A lone arginine stood out on one strand of the target, a long, positively charged side chain among alanines, leucines and valines. The target was the UPF0235 protein ENS08_13500 from Chloroflexota, or possibly one domain of it, and the binder was a nanobody. Every structure and every effect on binding described here came from computation, not experiment.

Target sequence: MAKKEHRFVGGEGGAALAVRITPRARANEIVEVMDNGVVRIRLTASEKGDLNRALIEFLADVLGAPVDRLDIVAGETGREKLVSILDVDAAVVQQRLLNRMSG

Starting nanobody: EVQLVESGGGQVETGGSLRLSCQASGSISSFNIMAWFRQRPGKEREFVATINSDGSTTTYGSSVKGRFTISRDNAKSTVYLQMNSLKPEDTAVYYCYAVRYFIGSWGQGTQVTVSS

A model of the two together, with the target as the first chain:
Amino acid sequence: MAKKEHRFVGGEGGAALAVRITPRARANEIVEVMDNGVVRIRLTASEKGDLNRALIEFLADVLGAPVDRLDIVAGETGREKLVSILDVDAAVVQQRLLNRMSG
Amino acid sequence: EVQLVESGGGQVETGGSLRLSCQASGSISSFNIMAWFRQRPGKEREFVATINSDGSTTTYGSSVKGRFTISRDNAKSTVYLQMNSLKPEDTAVYYCYAVRYFIGSWGQGTQVTVSS
């Protein structure tokens, strides 16, 4: 099994998402961007075993980025997580999230 | 932009305590999640603690839970890390990290050295 390394964005130049997850939902969806900047996300995956992979795959699809640009840097267990996204502007992240919500 | 200034690092004996501070620039409304990470010698940067905007939710890494406490003072735009019962394994550069909407910003780090 390959060793996983967390990627860090020094100074600035990367995007980050603070997310709150509701598992075992009917569909994968972006629910809202809360007033404090937290993104509420529903995932069909359960909390056991697959939630982190499901989150990364869903966000990669939403953002149009390869999965290897995304990493969960905090909250690996639990429903509140920080996700680092390499080589993506924050403005692009915002546009993609908003477009997915209004779908 | 968010600028982060850490302070409070230093050398301490095993079993001792230390408090780190991280002051963020900008208005209080630009402030949504603050966190501490650390990088131990020869290791990758790892998660230590997070605190949400109003301080109502905190999360800790398993190796520090029960020993470290994160808190914040929103009037001063400052987050703290109280480190108790320190062990040599806690020796690391400690980094402050802040998320403002979709932008993650790192501080420059402060060295903590725990001697046996």
């Amino acid at each position: 099994m390959a060793k996983k390394e967390h990627r860090f964005v020094g100074g600035e130049g990367g995007a980050a998402l603070a997310v709150r997850i509701t598992p075992r939902a009917r569909a994968n969806e972006i629910v809202e961007v809360m007033d404090n900047g937290v993104v509420r996300i529903r995932l069909t995956a359960s909390e056991k075993g697959d939630l982190n992979r499901a989150l990364i795959e869903f966000l990669a699809d939403v953002l149009g980025a390869p999965v290897d640009r995304l990493d969960i840097v905090a909250g690996e267990t639990g429903r509140e997580k920080l996700v680092s996204i390499l080589d993506v502007d924050a403005a692009v992240v915002q546009q993609r999230l908003l477009n997915r919500m209004s779908g | 932009e968010v600028q982060l200034v850490e302070s409070g690092g230093g050398q301490v004996e095993t079993g001792g305590s230390l408090r780190l501070s991280c002051q963020a620039s900008g208005s209080i409304s630009s402030f949504n999640i603050m966190a501490w990470f650390r990088q131990r010698p020869g290791k990758e940067r790892e998660f230590v603690a997070t605190i949400n905007s109003d301080g109502s939710t905190t999360t800790y890494g398993s190796s520090v839970k029960g020993r470290f406490t994160i808190s914040r003072d929103n009037a001063k735009s400052t987050v703290y890390l109280q480190m108790n019962s320190l062990k040599p394994e806690d020796t690391a550069v400690y980094y402050c990290y802040a998320v403002r909407y979709f932008i993650g910003s790192w501080g420059q780090g402060t060295q903590v050295t725990v001697s046996s």

Numbering runs sequentially along each chain, not by an antibody convention. Each variant was built on the parent sequence, the best design up to that point. The starting nanobody could not be placed reliably on the target.

## Variant 1: I33→L and F102→L

Together, I33→L in the binder's CDR1 and F102→L in CDR3 produced looser predicted binding than the parent sequence. One reshaped a branched side chain and the other removed an aromatic ring, but neither design had a trustworthy pose from which to read contacts.

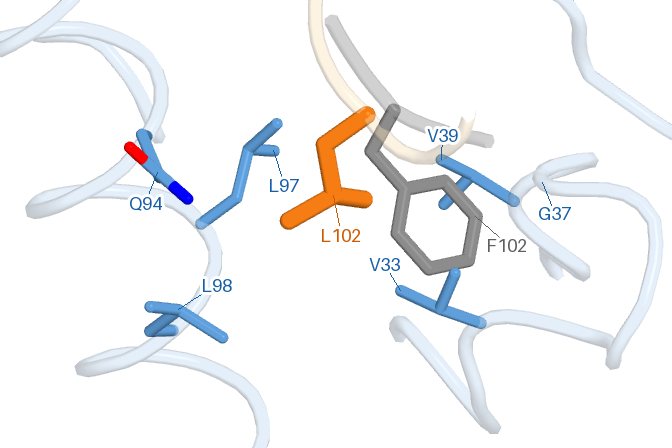
F102→L with target V39, Q94 and L97, the old binder overlaid on the new pose; old side chains are gray, new ones orange and target residues blue. Throughout, dashed lines are the polar contacts of just the one model drawn; the description keeps to bonds found in a majority of the models.

## Variant 2: V99→L

Variant V99→L behaved as a compromised binder in the model. Leucine lengthened this hydrophobic CDR3 side chain, but the placement remained uncertain and no contact explained the loss.

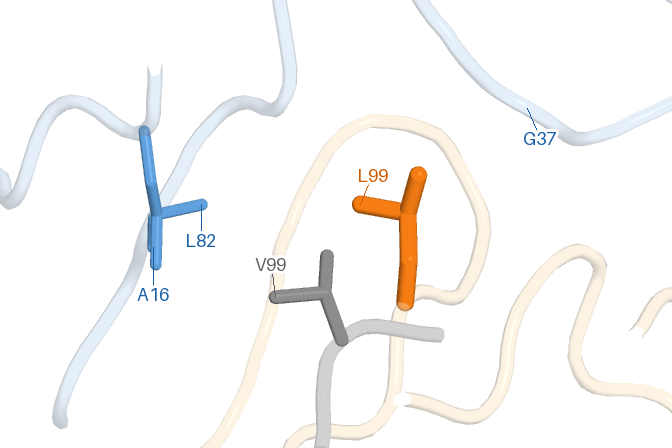
V99→L with target A16, G37 and L82.

## Variant 3: Y97→R

With Y97→R, predicted binding worsened. A flexible positive charge replaced an aromatic ring at the base of CDR3, and the nanobody still lacked a dependable pose.

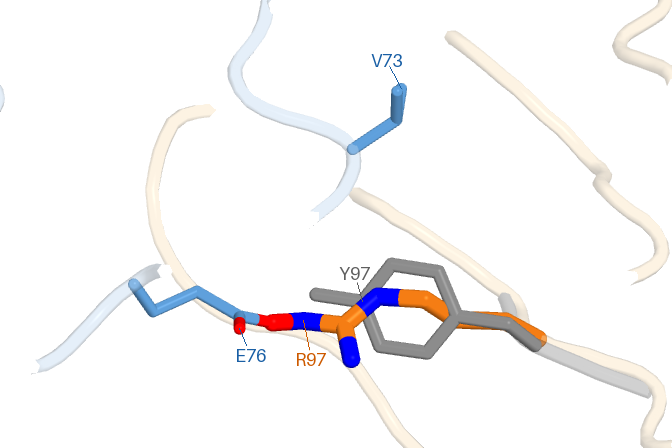
Y97→R with target V73 and E76, the old binder overlaid on the new pose.

## Variant 4: N32→T and A35→D

The variant carrying N32→T and A35→D in CDR1 was expected to bind worse. Position 35 generally faces into a nanobody's framework, where a charge can be costly, but the pose was unresolved and the replacements were not separated.

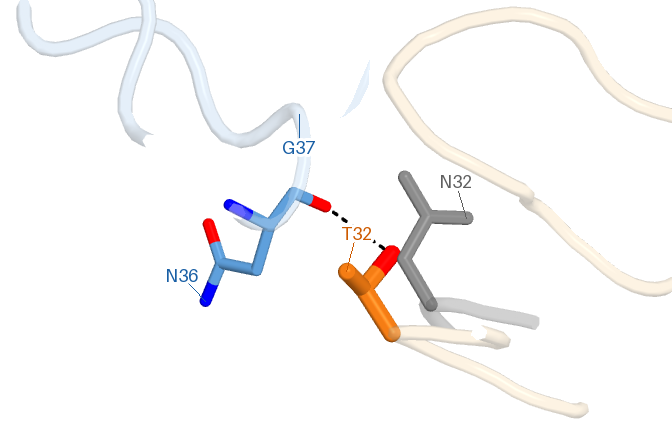
N32→T with target N36 and G37.

## Variant 5: Y101→V

Set against the parent sequence, Y101→V had inferior computed binding. This CDR3 position lost both ring and hydroxyl, with no reliable contacts to show why that mattered.

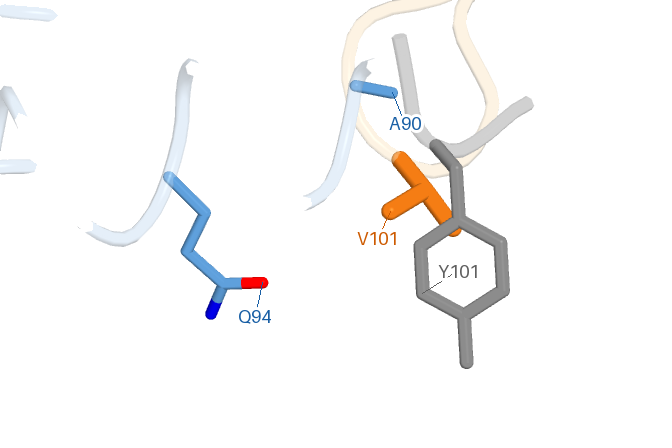
Y101→V with target A90 and Q94, the old binder overlaid on the new pose.

## Variant 6: Y97→L

Y97→L in the binder produced looser predicted binding. Unlike arginine, leucine kept the position hydrophobic, yet that did not suffice, and the pose stayed uncertain.

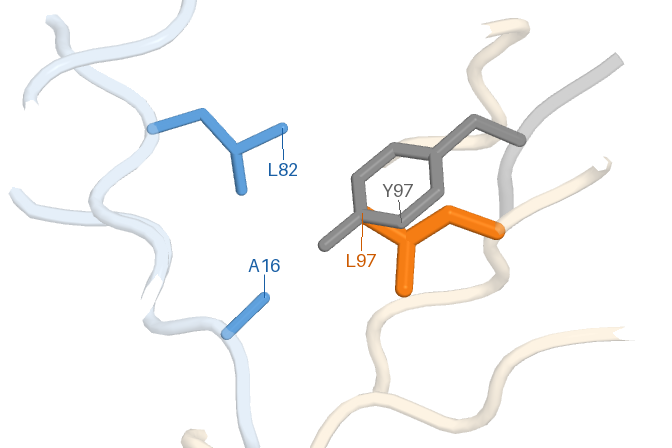
Y97→L with target A16 and L82.

## Variant 7: Y101→I

Variant Y101→I was modelled as a poorer binder. Isoleucine offered one more carbon than valine, but it too left the nanobody without a credible placement.

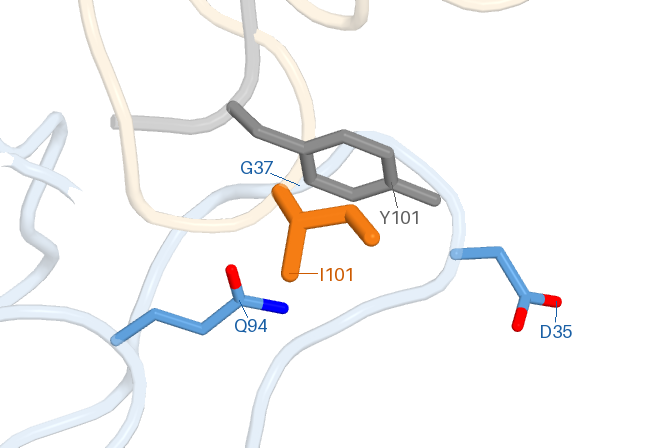
Y101→I with target D35, G37 and Q94.

## Variant 8: Y97→V

For Y97→V, computed binding worsened. Valine usually suits a strand, but it has much less reach than tyrosine. No dependable interface emerged to test that explanation.

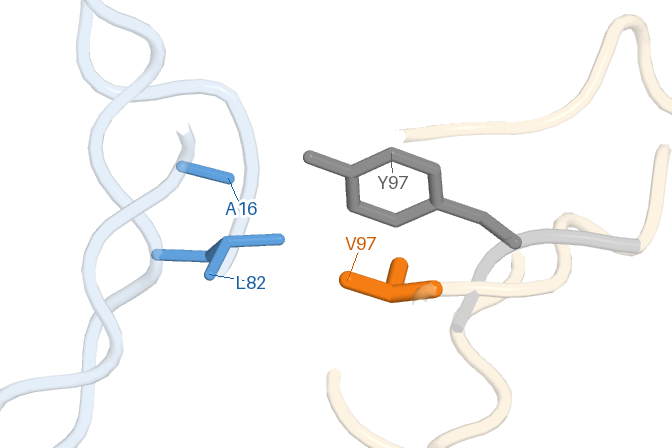
Y97→V with target A16 and L82.

## Variant 9: Y101→P

The Y101→P variant was predicted to bind the target worse. Proline restricts the backbone, but valine and isoleucine had also lost here, so rigidity need not have been the cause. The pose remained unsettled.

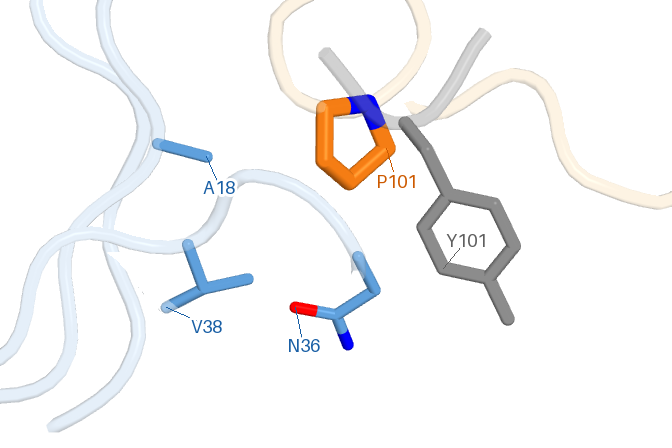
Y101→P with target A18, N36 and V38, the old binder overlaid on the new pose.

## Variant 10: Y97→E and G104→H

Compared with the parent sequence, Y97→E with G104→H showed inferior modelled binding. CDR3 gained a negative charge and a ring in place of glycine. Their effects could not be separated or traced to contacts.

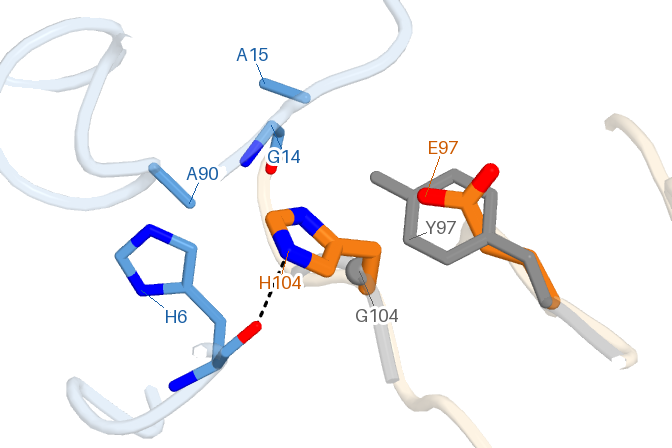
Y97→E and G104→H with target H6, G14, A15 and A90, the old binder overlaid on the new pose.

## Variant 11: F102→L

F102→L alone produced looser predicted binding. It therefore lost even without its earlier partner, I33→L, suggesting that the larger ring was useful, although the pose was too uncertain to show how.

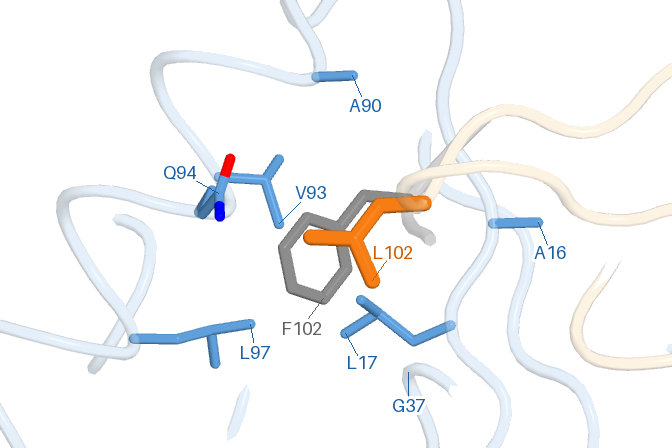
F102→L with target L17, V93, Q94 and L97.

## Variant 12: Y97→H

Variant Y97→H behaved as a weaker binder in the prediction, again with no trustworthy placement. Histidine kept a ring, but a smaller, more polar one. Tyrosine's broad aromatic face may have been what every substitute lacked.

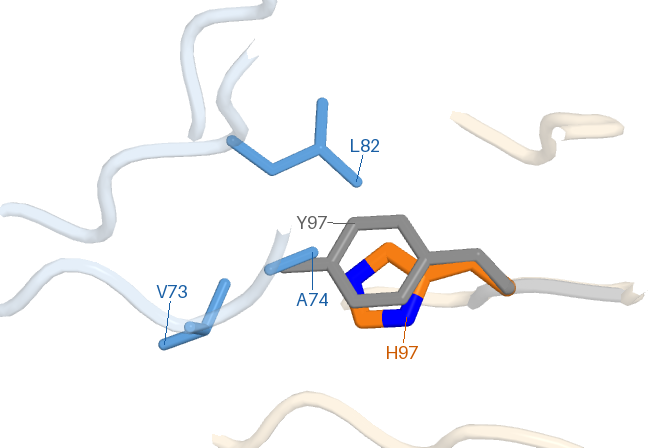
Y97→H with target V73, A74 and L82, the old binder overlaid on the new pose.

## Variant 13: N52→F

With N52→F in CDR2, predicted binding improved, and a credible pose appeared. The new ring rested against target V38 and E80. Phenylalanine can cover both a valine and the nonpolar stem of a glutamate, so it plausibly supplied an anchor that small, polar asparagine could not. This variant became the parent sequence.

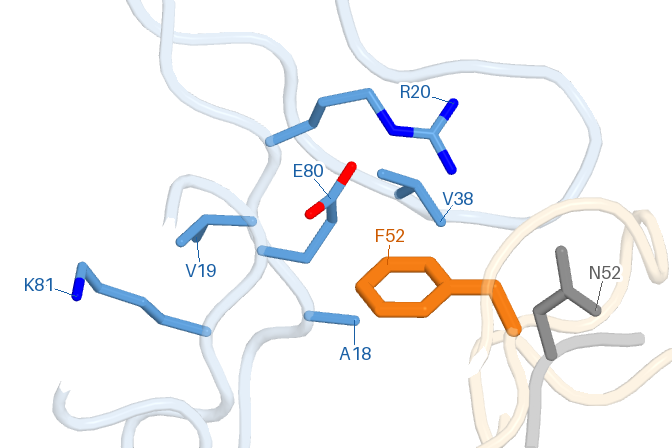
N52→F with target A18, R20, V38 and E80.

## Variant 14: F52→L and D54→N

The variant combining F52→L and D54→N was expected to bind worse, and the reliable pose vanished. In the parent sequence, binder F52 had lain against target V38 and E80, while binder D54 grazed the target's arginine, R20. Losing the ring, the negative charge or both could have been responsible. F52 and D54 were retained.

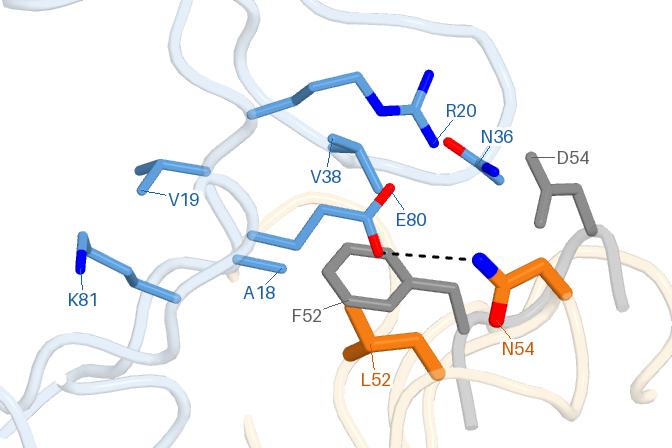
F52→L and D54→N with target R20, N36, V38 and E80.

## Variant 15: G104→P

Set against the parent sequence, G104→P had superior computed binding. The CDR3 glycine had formed a backbone hydrogen bond with target G11. Proline gave this up and nestled against target A15 and A16, while binder T57 gained a hydrogen bond to target E80. A compact ring probably suited the small alanines, and may also have steadied the loop. P104 was carried forward.

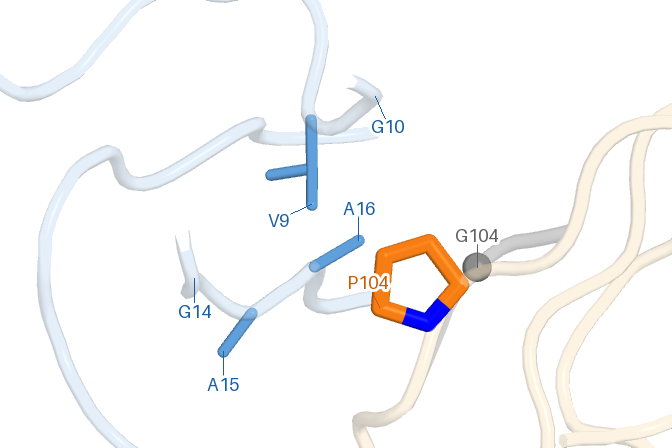
G104→P with target V9, G10, A15 and A16.

## Variant 16: N32→A

N32→A in the binder produced tighter predicted binding. The asparagine had touched target G37 and hydrogen-bonded to its backbone. Alanine lost that bond, but kept the G37 contact and a backbone-to-backbone hydrogen bond with target N36, and added contact with target V38. A methyl group apparently fitted this turn better than an amide. The earlier threonine was no fair comparison, having come with A35→D in a different parent sequence. A32 was kept.

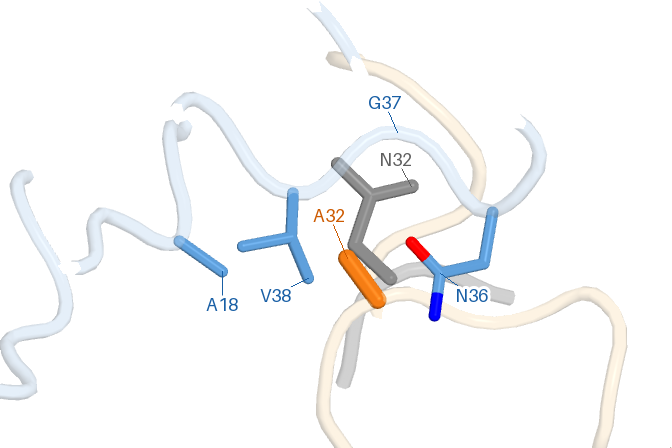
N32→A with target N36, G37 and V38.

## Variant 17: I33→A and Y101→N

The variant with I33→A and Y101→N behaved as an improved binder in the model. Binder I33 had pressed against target A18 and L82, which alanine only brushed. Binder Y101 had lain along target D35, N36 and G37, hydrogen-bonding to the D35 backbone, whereas asparagine just grazed target A90. Elsewhere, framework F37 of the binder gained contact with target V73.

Both replaced positions lost contact, so local interactions did not explain the gain. Trimming may have let the nanobody settle differently, but neither replacement could be credited alone. Smaller residues at 101 had also lost earlier, in a parent sequence without a settled pose. Both replacements were kept.

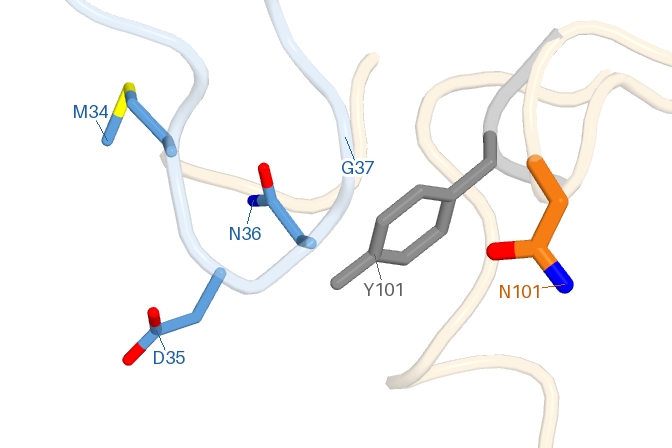
Y101→N with target M34, D35, N36 and G37.

## What the target wanted

The best design carried N32→A, I33→A, N52→F, Y101→N and G104→P. Its predicted binding was far better than at the start, and its interface was modelled with confidence.

Final nanobody: EVQLVESGGGQVETGGSLRLSCQASGSISSFAAMAWFRQRPGKEREFVATIFSDGSTTTYGSSVKGRFTISRDNAKSTVYLQMNSLKPEDTAVYYCYAVRNFIPSWGQGTQVTVSS

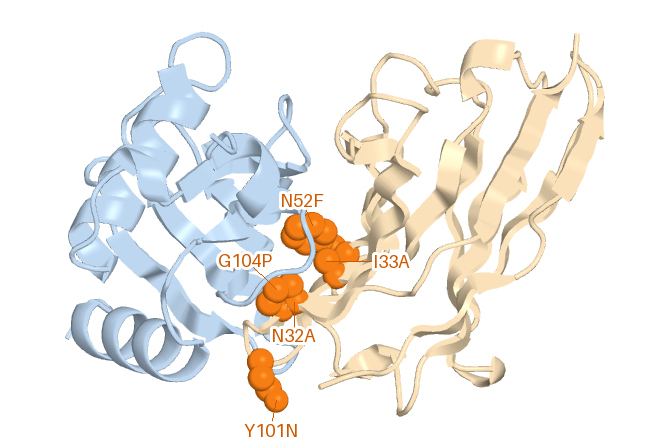
The final complex, with the target pale blue, the binder pale orange and side chains differing from the start as orange spheres.

The predictions favored aromatic side chains at binder positions 52, 97 and 102. F52 covered target A18, V38, E80, K81 and L82, and Y97 also met L82. F102 sat among target L17, V39, A90, V93, Q94 and L97, with a backbone hydrogen bond to A16.

Around these, compact residues were favored: A32 at the target's N36–V38 turn, P104 against target A15 and A16, and, as a pair, A33 and N101. Binder D54 formed a salt bridge with target R20 and S53 a hydrogen bond with target N36, suggesting an acid and a small polar residue there, though neither was tested alone. The framework contributed too, with F37, R45 and W106 against target V9, and F47 against target A74.

The predictions argued against replacing Y97, shrinking F102, lengthening V99, or giving up the F52 ring and D54 charge together. The first three warnings came from uncertain poses and deserved more caution. Overall, the models favored broad rings on the hydrophobic patches with small residues beside them, even at the price of a hydrogen bond.